Substitutions in a minibinder against a putative quinol monooxygenase

The target is a putative quinol monooxygenase from Simiduia: MSATRINRFVAKAGQADALKLFLTELIPYITASPGCESCELLQQESQKTEFFIVEKWHDKAAHQASVAGFPKDKIQSAMALLAEAPQGNYYQRC

The starting binder is: MSEEEKIEKKYEELQQAFSELMSFVESLKSKGKKSKKEFRKLLKKYKKALDEIEDDLDEYQAMFFLAFYKLAIEEYAKFAGVSPEEFLNQ

Modelled complex:
């Protein structure tokens, strides 16, 4: 059963460009992950600190495996750029 | 109160504790006294709120809040010239 994951990230004031760089570098990792069907990074048109990553996965397990395999030191460094906790959910195609 | 409402209240408490600790940590950039006693109070409140909801958080949220706990300790220890181990849970 395919799964869509939508994650929202908000940068601290003055950190939008740094977060954009990190999230841009994350896209190849996600895209290359087994079971990833597509991955798109979006930046809100007016609120430049706001980003979404929309991911399509073969199933939830593939997404979970990708998250578990990501280098912890890079994730910890990226968390310092965020103004608030990431928000993410699974969605299903109607 | 439903279980969903209880979880929402726990998350609100975590968000408040996070906001207070984040504000304190951001204030370390300015000159002036930054109380170790106040830092310990905010840190303890934050850790307690995080422990209360940890099993209900999304993986990315859990990573964020735990990363921030470690970051806050490192930032204050650097500011105060002490070892981060002074603030780690006993």
């Amino acid at each position: 059963m395919s799964a869509t994951r939508i994650n929202r990230f908000v940068a601290k004031a003055g950190q939008a460009d740094a977060l954009k760089l990190f999230l841009t570098e994350l896209i190849p990792y996600i895209t290359a992950s087994p079971g990833c069907e597509s991955c798109e990074l979006l930046q809100q048109e007016s609120q430049k600190t706001e980003f979404f990553i929309v991911e399509k996965w073969h199933d939830k397990a593939a997404h979970q495996a990708s998250v578990a395999g990501f280098p912890k030191d890079k994730i910890q460094s990226a968390m310092a750029l965020l103004a608030e906790a990431p928000q993410g959910n699974y969605y299903q195609r109607c | 109160m439903s279980e969903e409402e209880k979880i929402e209240k726990k998350y609100e408490e975590l968000q408040q504790a996070f906001s207070e600790l984040m504000s304190f940590v951001e204030s370390l950039k300015s000159k002036g006294k930054k109380s170790k006693k106040e830092f310990r109070k905010l840190l303890k409140k934050y850790k307690k709120a995080l422990d209360e909801i940890e099993d209900d958080l999304d993986e990315y949220q859990a990573m964020f809040f735990l990363a921030f706990y470690k970051l806050a300790i490192e930032e204050y220890a650097k500011f105060a010239g002490v070892s981060p181990e002074e603030f780690l849970n006993q």

All structures and outcomes here are computed predictions, plausible but untested by experiment.

What does Y11T, in the binder's first helix, do to the starting design? The modelled interaction gets weaker. Binder Tyr11 only grazes target Ala85 and Gln87, yet with threonine the binder cannot be placed reliably. Such light contact hardly explains the loss, though the ring may help support the binder's own fold. The starting design remains the parent, the best design so far and the basis of the next variant.

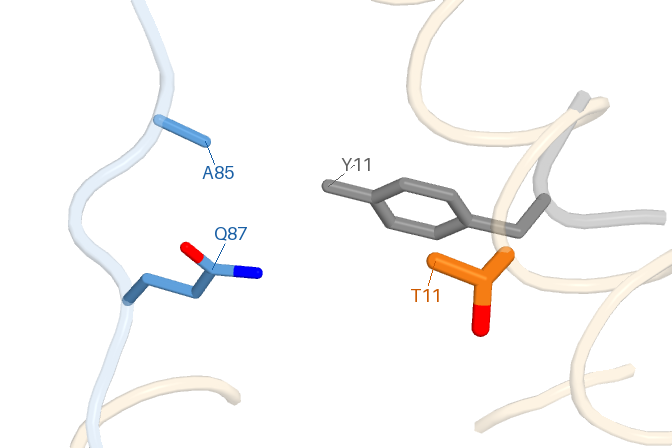
Y11T near target Ala85 and Gln87, with the old side chain gray, the new one orange and target residues blue. Throughout, dashed lines are the polar contacts of just the one model drawn; the description keeps to bonds found in a majority of the models.

What happens with Y60Q, in the third helix? The modelled interaction becomes much stronger, and this variant is the new parent. Binder Tyr60 rests against target Asn7 and Val67. Glutamine keeps the Val67 contact, fits against target Arg5 and His63, and hydrogen bonds to Arg5, Asn7 and His63. Its amide can both donate and accept hydrogen bonds, which probably suits this polar patch. Elsewhere, binder Phe18 gains contact with target Met79, Glu84 and Ala85, while binder Phe64 leaves target Met79, Leu82 and Ala85.

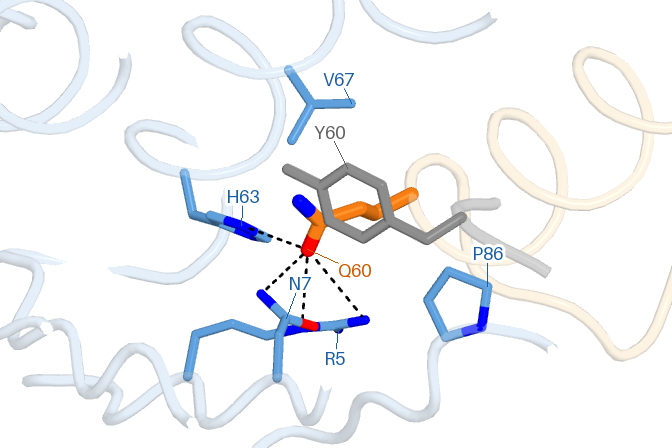
Y60Q among target Arg5, Asn7, His63, Val67 and Pro86.

How does E26D/Q60F/L71Y/E74K compare? The modelled interaction is essentially unchanged, so the parent stays. Binder Phe60 gives up glutamine's hydrogen bonds but lies against target Asn7, Phe9, Val67 and Pro86. Binder Asp26 preserves a salt bridge to target Lys12, Tyr71 keeps target Met79 but loses Ala80, and Lys74 lacks glutamate's hydrogen bond to target Gln76. New nonpolar contact may offset the lost polar bonds, although the separate effects are unknown.

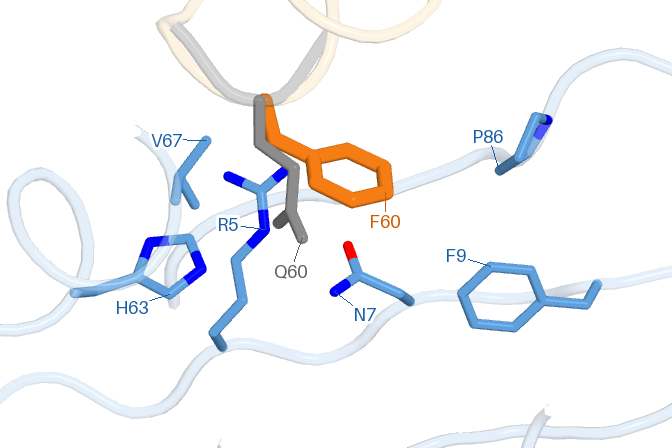
Q60F with target Arg5, Asn7, Phe9, His63, Val67 and Pro86.

What follows from Q60G/F65M/K70N/E74T, all in the third helix? The modelled interaction is far weaker. Lacking a side chain, binder Gly60 loses the hydrogen bonds to target Arg5, Asn7 and His63, and it may also loosen the helix. The other substitutions preserve their contacts: Met65 meets target Ala85 and adds Pro86, Asn70 still brushes target Gln76, and Thr74 still hydrogen bonds to it. Glycine is therefore the likeliest cause, though it is not tested alone.

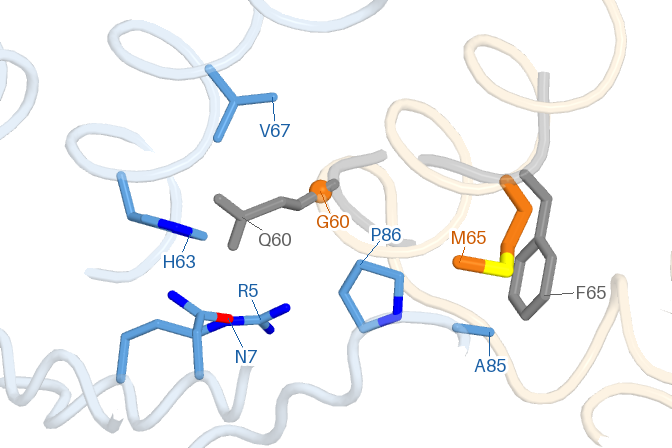
Q60G/F65M with target Arg5, Asn7, His63, Val67, Ala85 and Pro86.

How does F18K/A67G fare? It greatly weakens the modelled interaction, leaving no dependable placement. In the parent, binder Phe18 covers target Met79, Glu84 and Ala85 from the first helix, and binder Ala67 sits against target Ile75 and Gln76 from the third. Lysine puts a charge where a nonpolar ring fits, while glycine removes a methyl group and favors helices less. Either could be responsible.

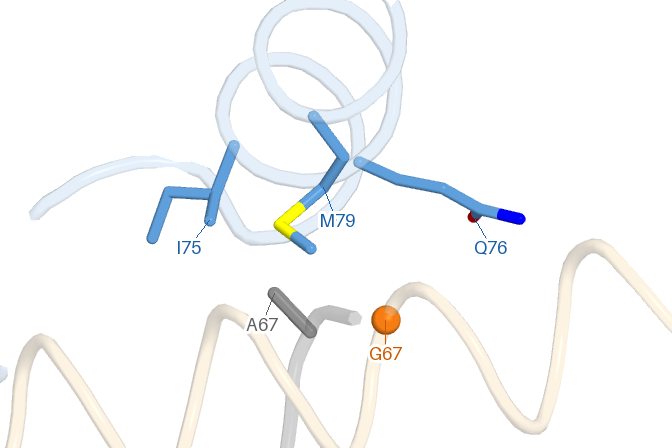
A67G beside target Ile75, Gln76 and Met79.

What is the effect of E26D/F65Y? The modelled interaction gets stronger, and both substitutions are carried forward. Binder Asp26, in the first helix, holds the salt bridge to target Lys12 with a shorter side chain, and Tyr65 lies on target Ala85 as phenylalanine does. Binder Met22 now reaches target Lys12, binder Lys70 settles against target Gln76, and binder Lys29 is no longer close to the like charge of Lys12. Reduced repulsion may help, but neither substitution can be credited alone.

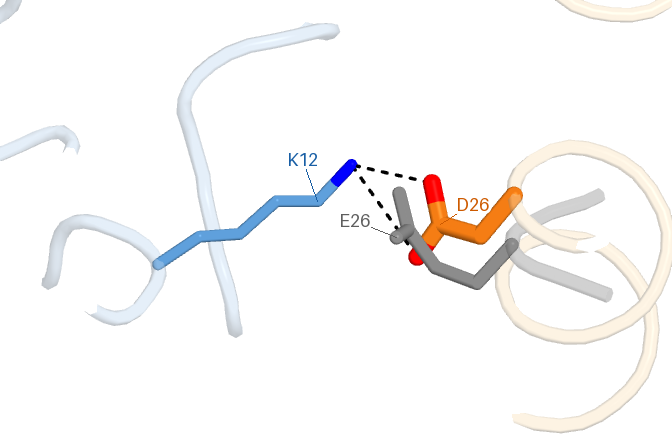
E26D beside target Lys12.

What does M22Q/Q60N/Q61Y/A67S do to this parent? A much weaker modelled interaction results, with no trustworthy bound arrangement. Binder Asn60 keeps an amide but may be too short to reach glutamine's partners. The variant also replaces binder Gln61, which hydrogen bonds to the backbone of target Gly88, and puts polar groups where Met22 meets target Lys12 and Ala67 meets target Ile75 and Gln76. These possible costs cannot be separated.

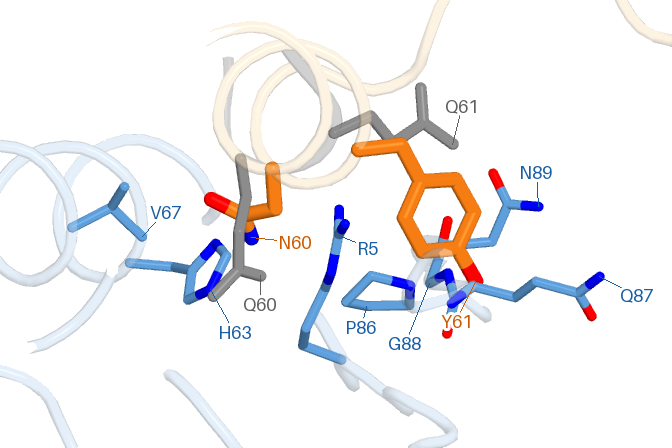
Q60N/Q61Y laid onto the parent's pose, near target Arg5, His63, Val67, Gln87 and Gly88.

What about M22Q/L66K? The modelled interaction weakens sharply. Binder Gln22 exchanges methionine's contact with target Lys12 for a hydrogen bond to the backbone of target Leu82. Binder position 66 has no lasting target contact as either leucine or lysine. Although binder Phe64 and Leu71 gain contacts, Asp58 loses target Tyr90, Gln61 loses target Gly88 and Met63 loses target Lys72, which suggests an unfavorable rearrangement across the interface.

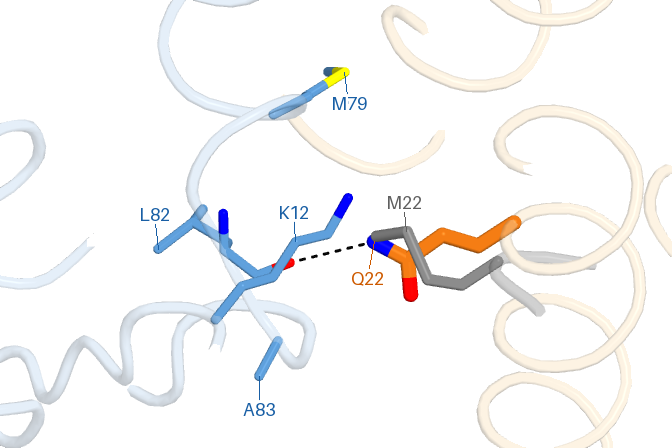
M22Q with target Lys12, Met79, Leu82 and Ala83.

How does the third helix take F64R/E74Y? The modelled interaction is much weaker, and the binder's position becomes uncertain. In the parent, binder Phe64 nestles among target Phe9, Ile75 and Pro86, nonpolar surroundings that would offer little to arginine's charge. Binder Glu74, which hydrogen bonds to target Gln76, is also replaced, so the loss may be shared.

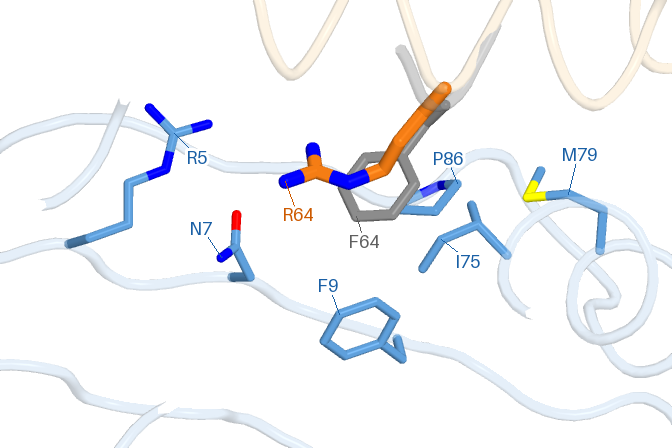
F64R laid onto the parent's pose, near target Phe9, Ile75, Met79 and Pro86.

What comes of D58S/A67L? This variant has a far weaker modelled interaction and no reliable docked structure. Binder Asp58, in the loop before the third helix, forms a salt bridge with target Arg5 and touches target Tyr90. Neutral serine cannot replace that charge pair. Leucine at binder position 67 may also be too bulky for alanine's place against target Ile75 and Gln76.

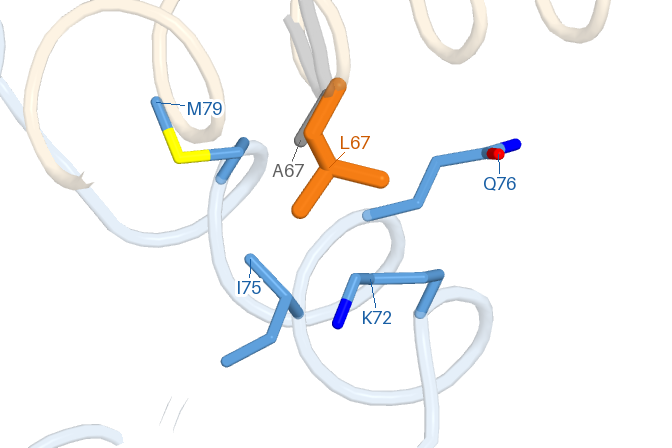
A67L laid onto the parent's pose, beside target Lys72, Ile75, Gln76 and Met79.

What does A67I/L71I change? The modelled interaction gets much weaker. Binder Ile67 retains target Ile75 and Gln76 and adds Met79, while Ile71 keeps target Met79 and trades Ala80 for Gln76. Binder Phe64 moves from target Ile75 to Met79, Phe68 gains target Leu82 and Ala85, and Met22 loses target Lys12. These exchanges do not clearly explain the result. Isoleucine branches close to the backbone, so it may suit this helix and its spacing from the target less well.

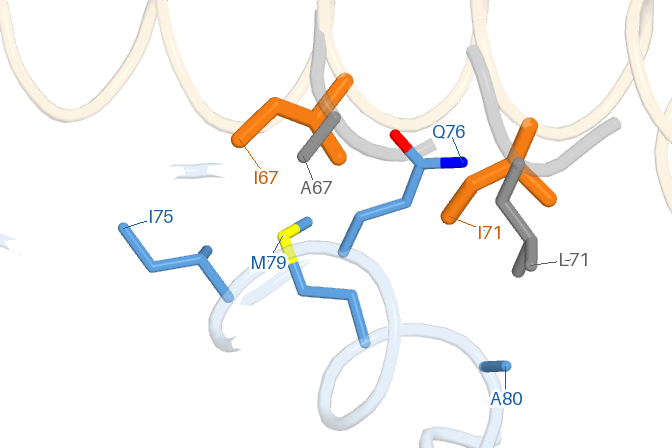
A67I/L71I with target Ile75, Gln76, Met79 and Ala80.

How does Q60Y/E74Y turn out? The modelled interaction weakens greatly, and no convincing complex emerges. Restoring binder Tyr60 removes the amide that bonds to target Arg5, Asn7 and His63, reversing a substitution that helps greatly on its own. That probably explains much of the loss, though replacing binder Glu74, the partner of target Gln76, may add to it.

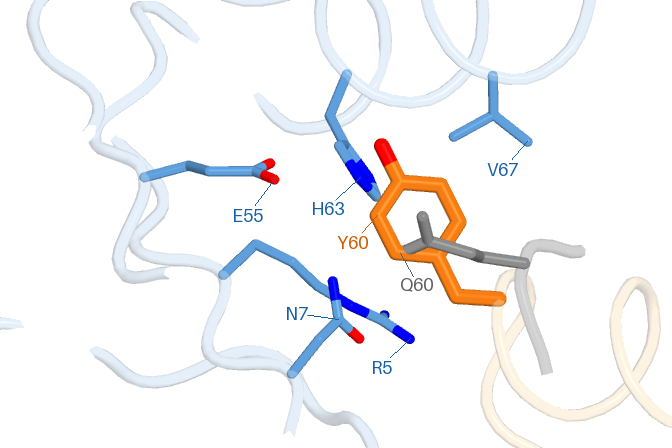
Q60Y laid onto the parent's pose, among target Arg5, Asn7, Glu55, His63 and Val67.

What is the result of F64A/A67L/F68Y/E74S? It makes the modelled interaction far weaker. Binder Ala64 only skims target Met79 and Pro86, leaving the ring's place by target Phe9 and Ile75 unfilled. Binder Leu67 trades target Gln76 for Met79, Ser74 loses the hydrogen bond to Gln76, and Gln60 loses its bond to target Asn7. Binder Tyr68 gains a hydrogen bond to the backbone of target Met79 and contact with Pro86, apparently too little to compensate.

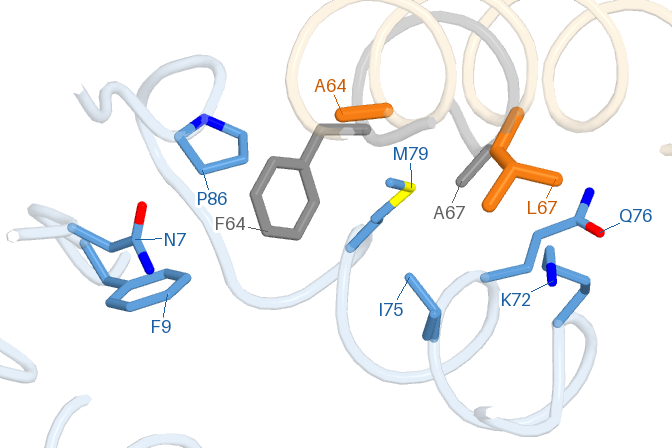
F64A/A67L with target Phe9, Ile75, Gln76, Met79 and Pro86.

Where does F68L/E74K lead? The modelled interaction becomes much weaker, without a settled binding position. Binder Phe68 makes only glancing contact with target Met79 in the parent, and Glu74 hydrogen bonds to target Gln76. Since E74K also appears in the earlier variant with no net effect, suspicion falls on F68L. The ring may brace the binder itself, but its target contact does not explain the loss.

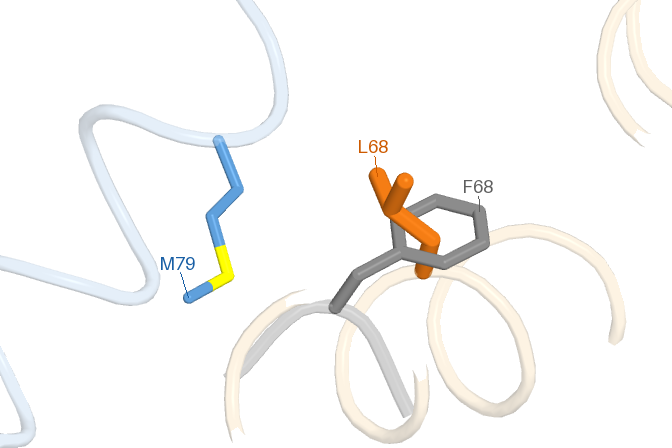
F68L beside target Met79.

What does M22Q do alone? The modelled interaction is far weaker. Binder Gln22 again leaves target Lys12 for the backbone of target Leu82. Binder Phe64 shifts from target Phe9 toward Met79, Leu82 and Ala85, while Asp58 loses target Tyr90 and Gln61 loses target Gly88. Here the new hydrogen bond seems not to repay the accompanying losses, and L66K is not needed to explain the outcome of M22Q/L66K.

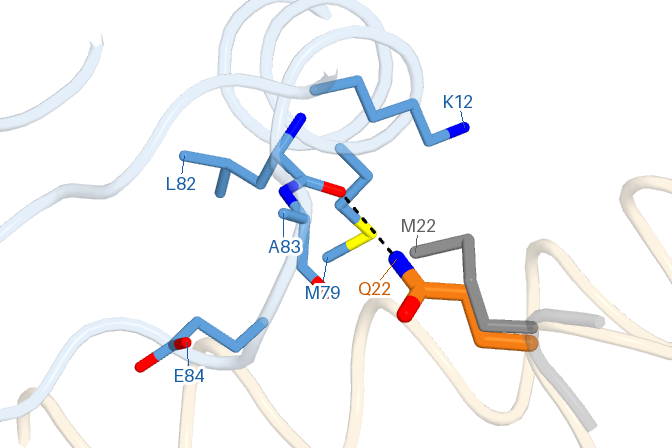
M22Q among target Lys12, Met79, Leu82, Ala83 and Glu84.

How does K47R, in the second helix, compare with the parent? It weakens the modelled interaction. Both side chains are positive and neither touches the target consistently, so the contacts offer no explanation.

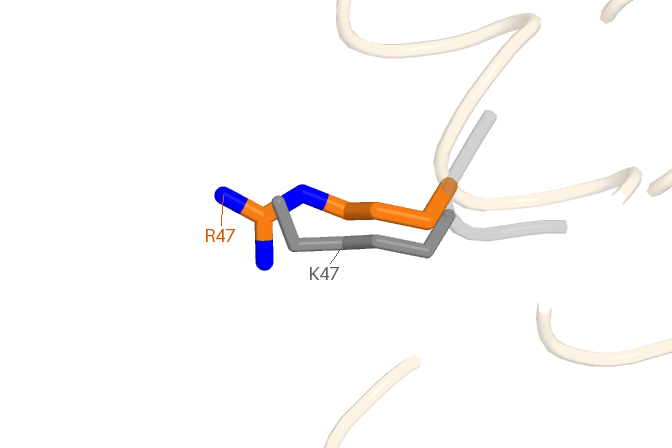
K47R, with no target residue close enough to be drawn.

What happens with M22Q/E59L/K70E/L71Y? The modelled interaction grows stronger, and the variant becomes the parent. Binder Glu59 touches only target Gln64, whereas Leu59 also covers the nonpolar target residues Val67 and Ala68. Reversing the charge at binder position 70 replaces contact with target Gln76 by a salt bridge to target Lys72. Binder Tyr71 lies across target Gln76 and Met79, giving up Ala80. Binder Gln22 again bonds to the backbone of target Leu82, and the contacts with target Tyr90 and Gly88 again disappear. Because M22Q alone is harmful, its companions presumably outweigh or remove its cost, though their shares are unknown.

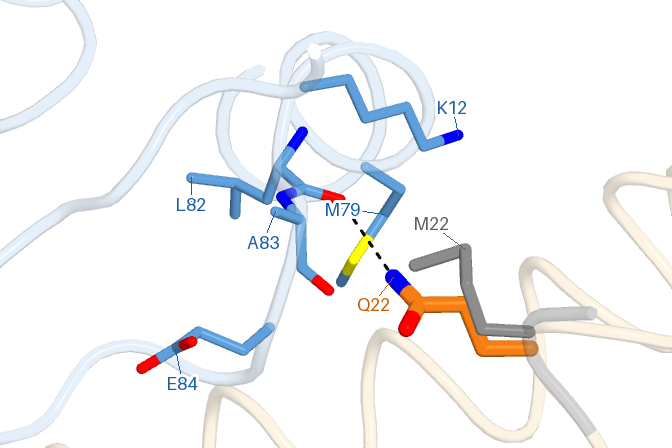
M22Q near target Lys12, Met79, Leu82, Ala83 and Glu84.

How does this parent respond to Q60A/Y71N? Its modelled interaction gets much weaker. Binder Ala60 cannot hydrogen bond to target Arg5 and His63 as glutamine does, and touches target Pro86 instead. Binder Asn71 loses the ring's contacts with target Gln76 and Met79. The binder shifts, forming new contacts through Gln61 and Met63 but drawing Phe18 off target Glu84 and Ala85 and Gln22 off target Leu82. One or both replaced side chains probably hold it in register.

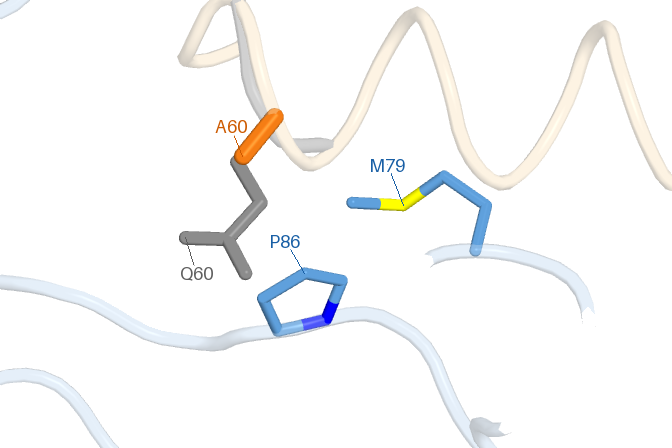
Q60A with the parent laid onto the new pose, near target Met79 and Pro86.

What does Q22R do? The modelled interaction gets weaker, and the parent stays. Binder Arg22 keeps the hydrogen bond to the backbone of target Leu82, adds another to that of Ala83 and leans on that residue, while binder Gln60 fits less closely against target His63. The local gains do not account for the outcome. Restraining a long, charged side chain may cost more than they return.

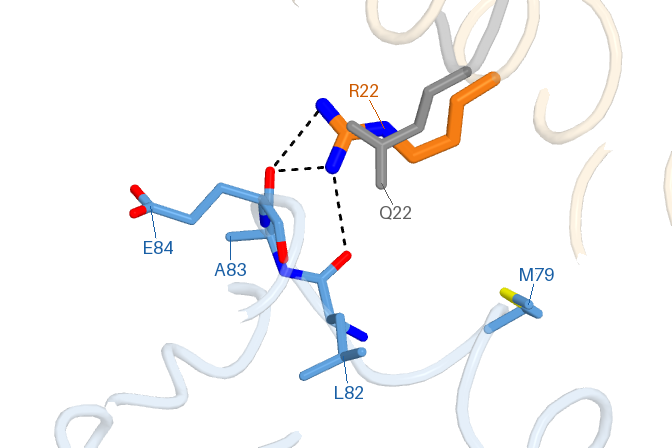
Q22R with target Met79, Leu82, Ala83 and Glu84.

The best design overall carries M22Q/E26D/E59L/Y60Q/F65Y/K70E/L71Y, and has a confidently predicted interface and a much stronger modelled interaction than the start: MSEEEKIEKKYEELQQAFSELQSFVDSLKSKGKKSKKEFRKLLKKYKKALDEIEDDLDLQQAMFYLAFYEYAIEEYAKFAGVSPEEFLNQ

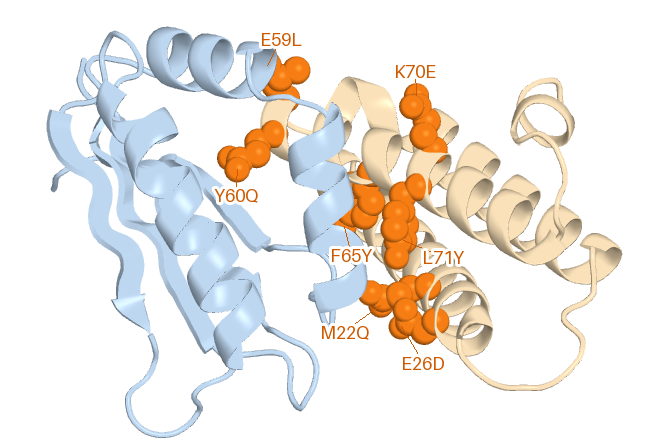
The final complex, with the target pale blue, the binder pale orange and side chains that differ from the start as orange spheres.

The predictions favor a binder whose third helix carries most of the interface. The clearest preference is for glutamine at binder position 60, hydrogen bonding to target Arg5 and His63. Tyrosine does much worse there, as do variants containing glycine, alanine or asparagine, although phenylalanine is tolerated in one combination. The favored design also pairs binder Asp26, Asp58 and Glu70 with the positive charges of target Lys12, Arg5 and Lys72, respectively.

Nonpolar contact supplies much of the rest. Binder Leu59 and Met63 cover target Val67 and Ala68, while aromatic rings at binder positions 18, 64, 65, 68 and 71 cover the surface around target Met79 and Ala85. Alanine appears to be the preferred size at binder position 67, against target Ile75. Most of these preferences are inferred from combined substitutions.

The predictions argue against shrinking or charging those rings, replacing binder Ala67, or assuming that peripheral binder residues such as Tyr11 and Lys47 can change freely. Glutamine at binder position 22 is favored only in company with other substitutions, and an added hydrogen bond there does not by itself mean a stronger modelled interaction.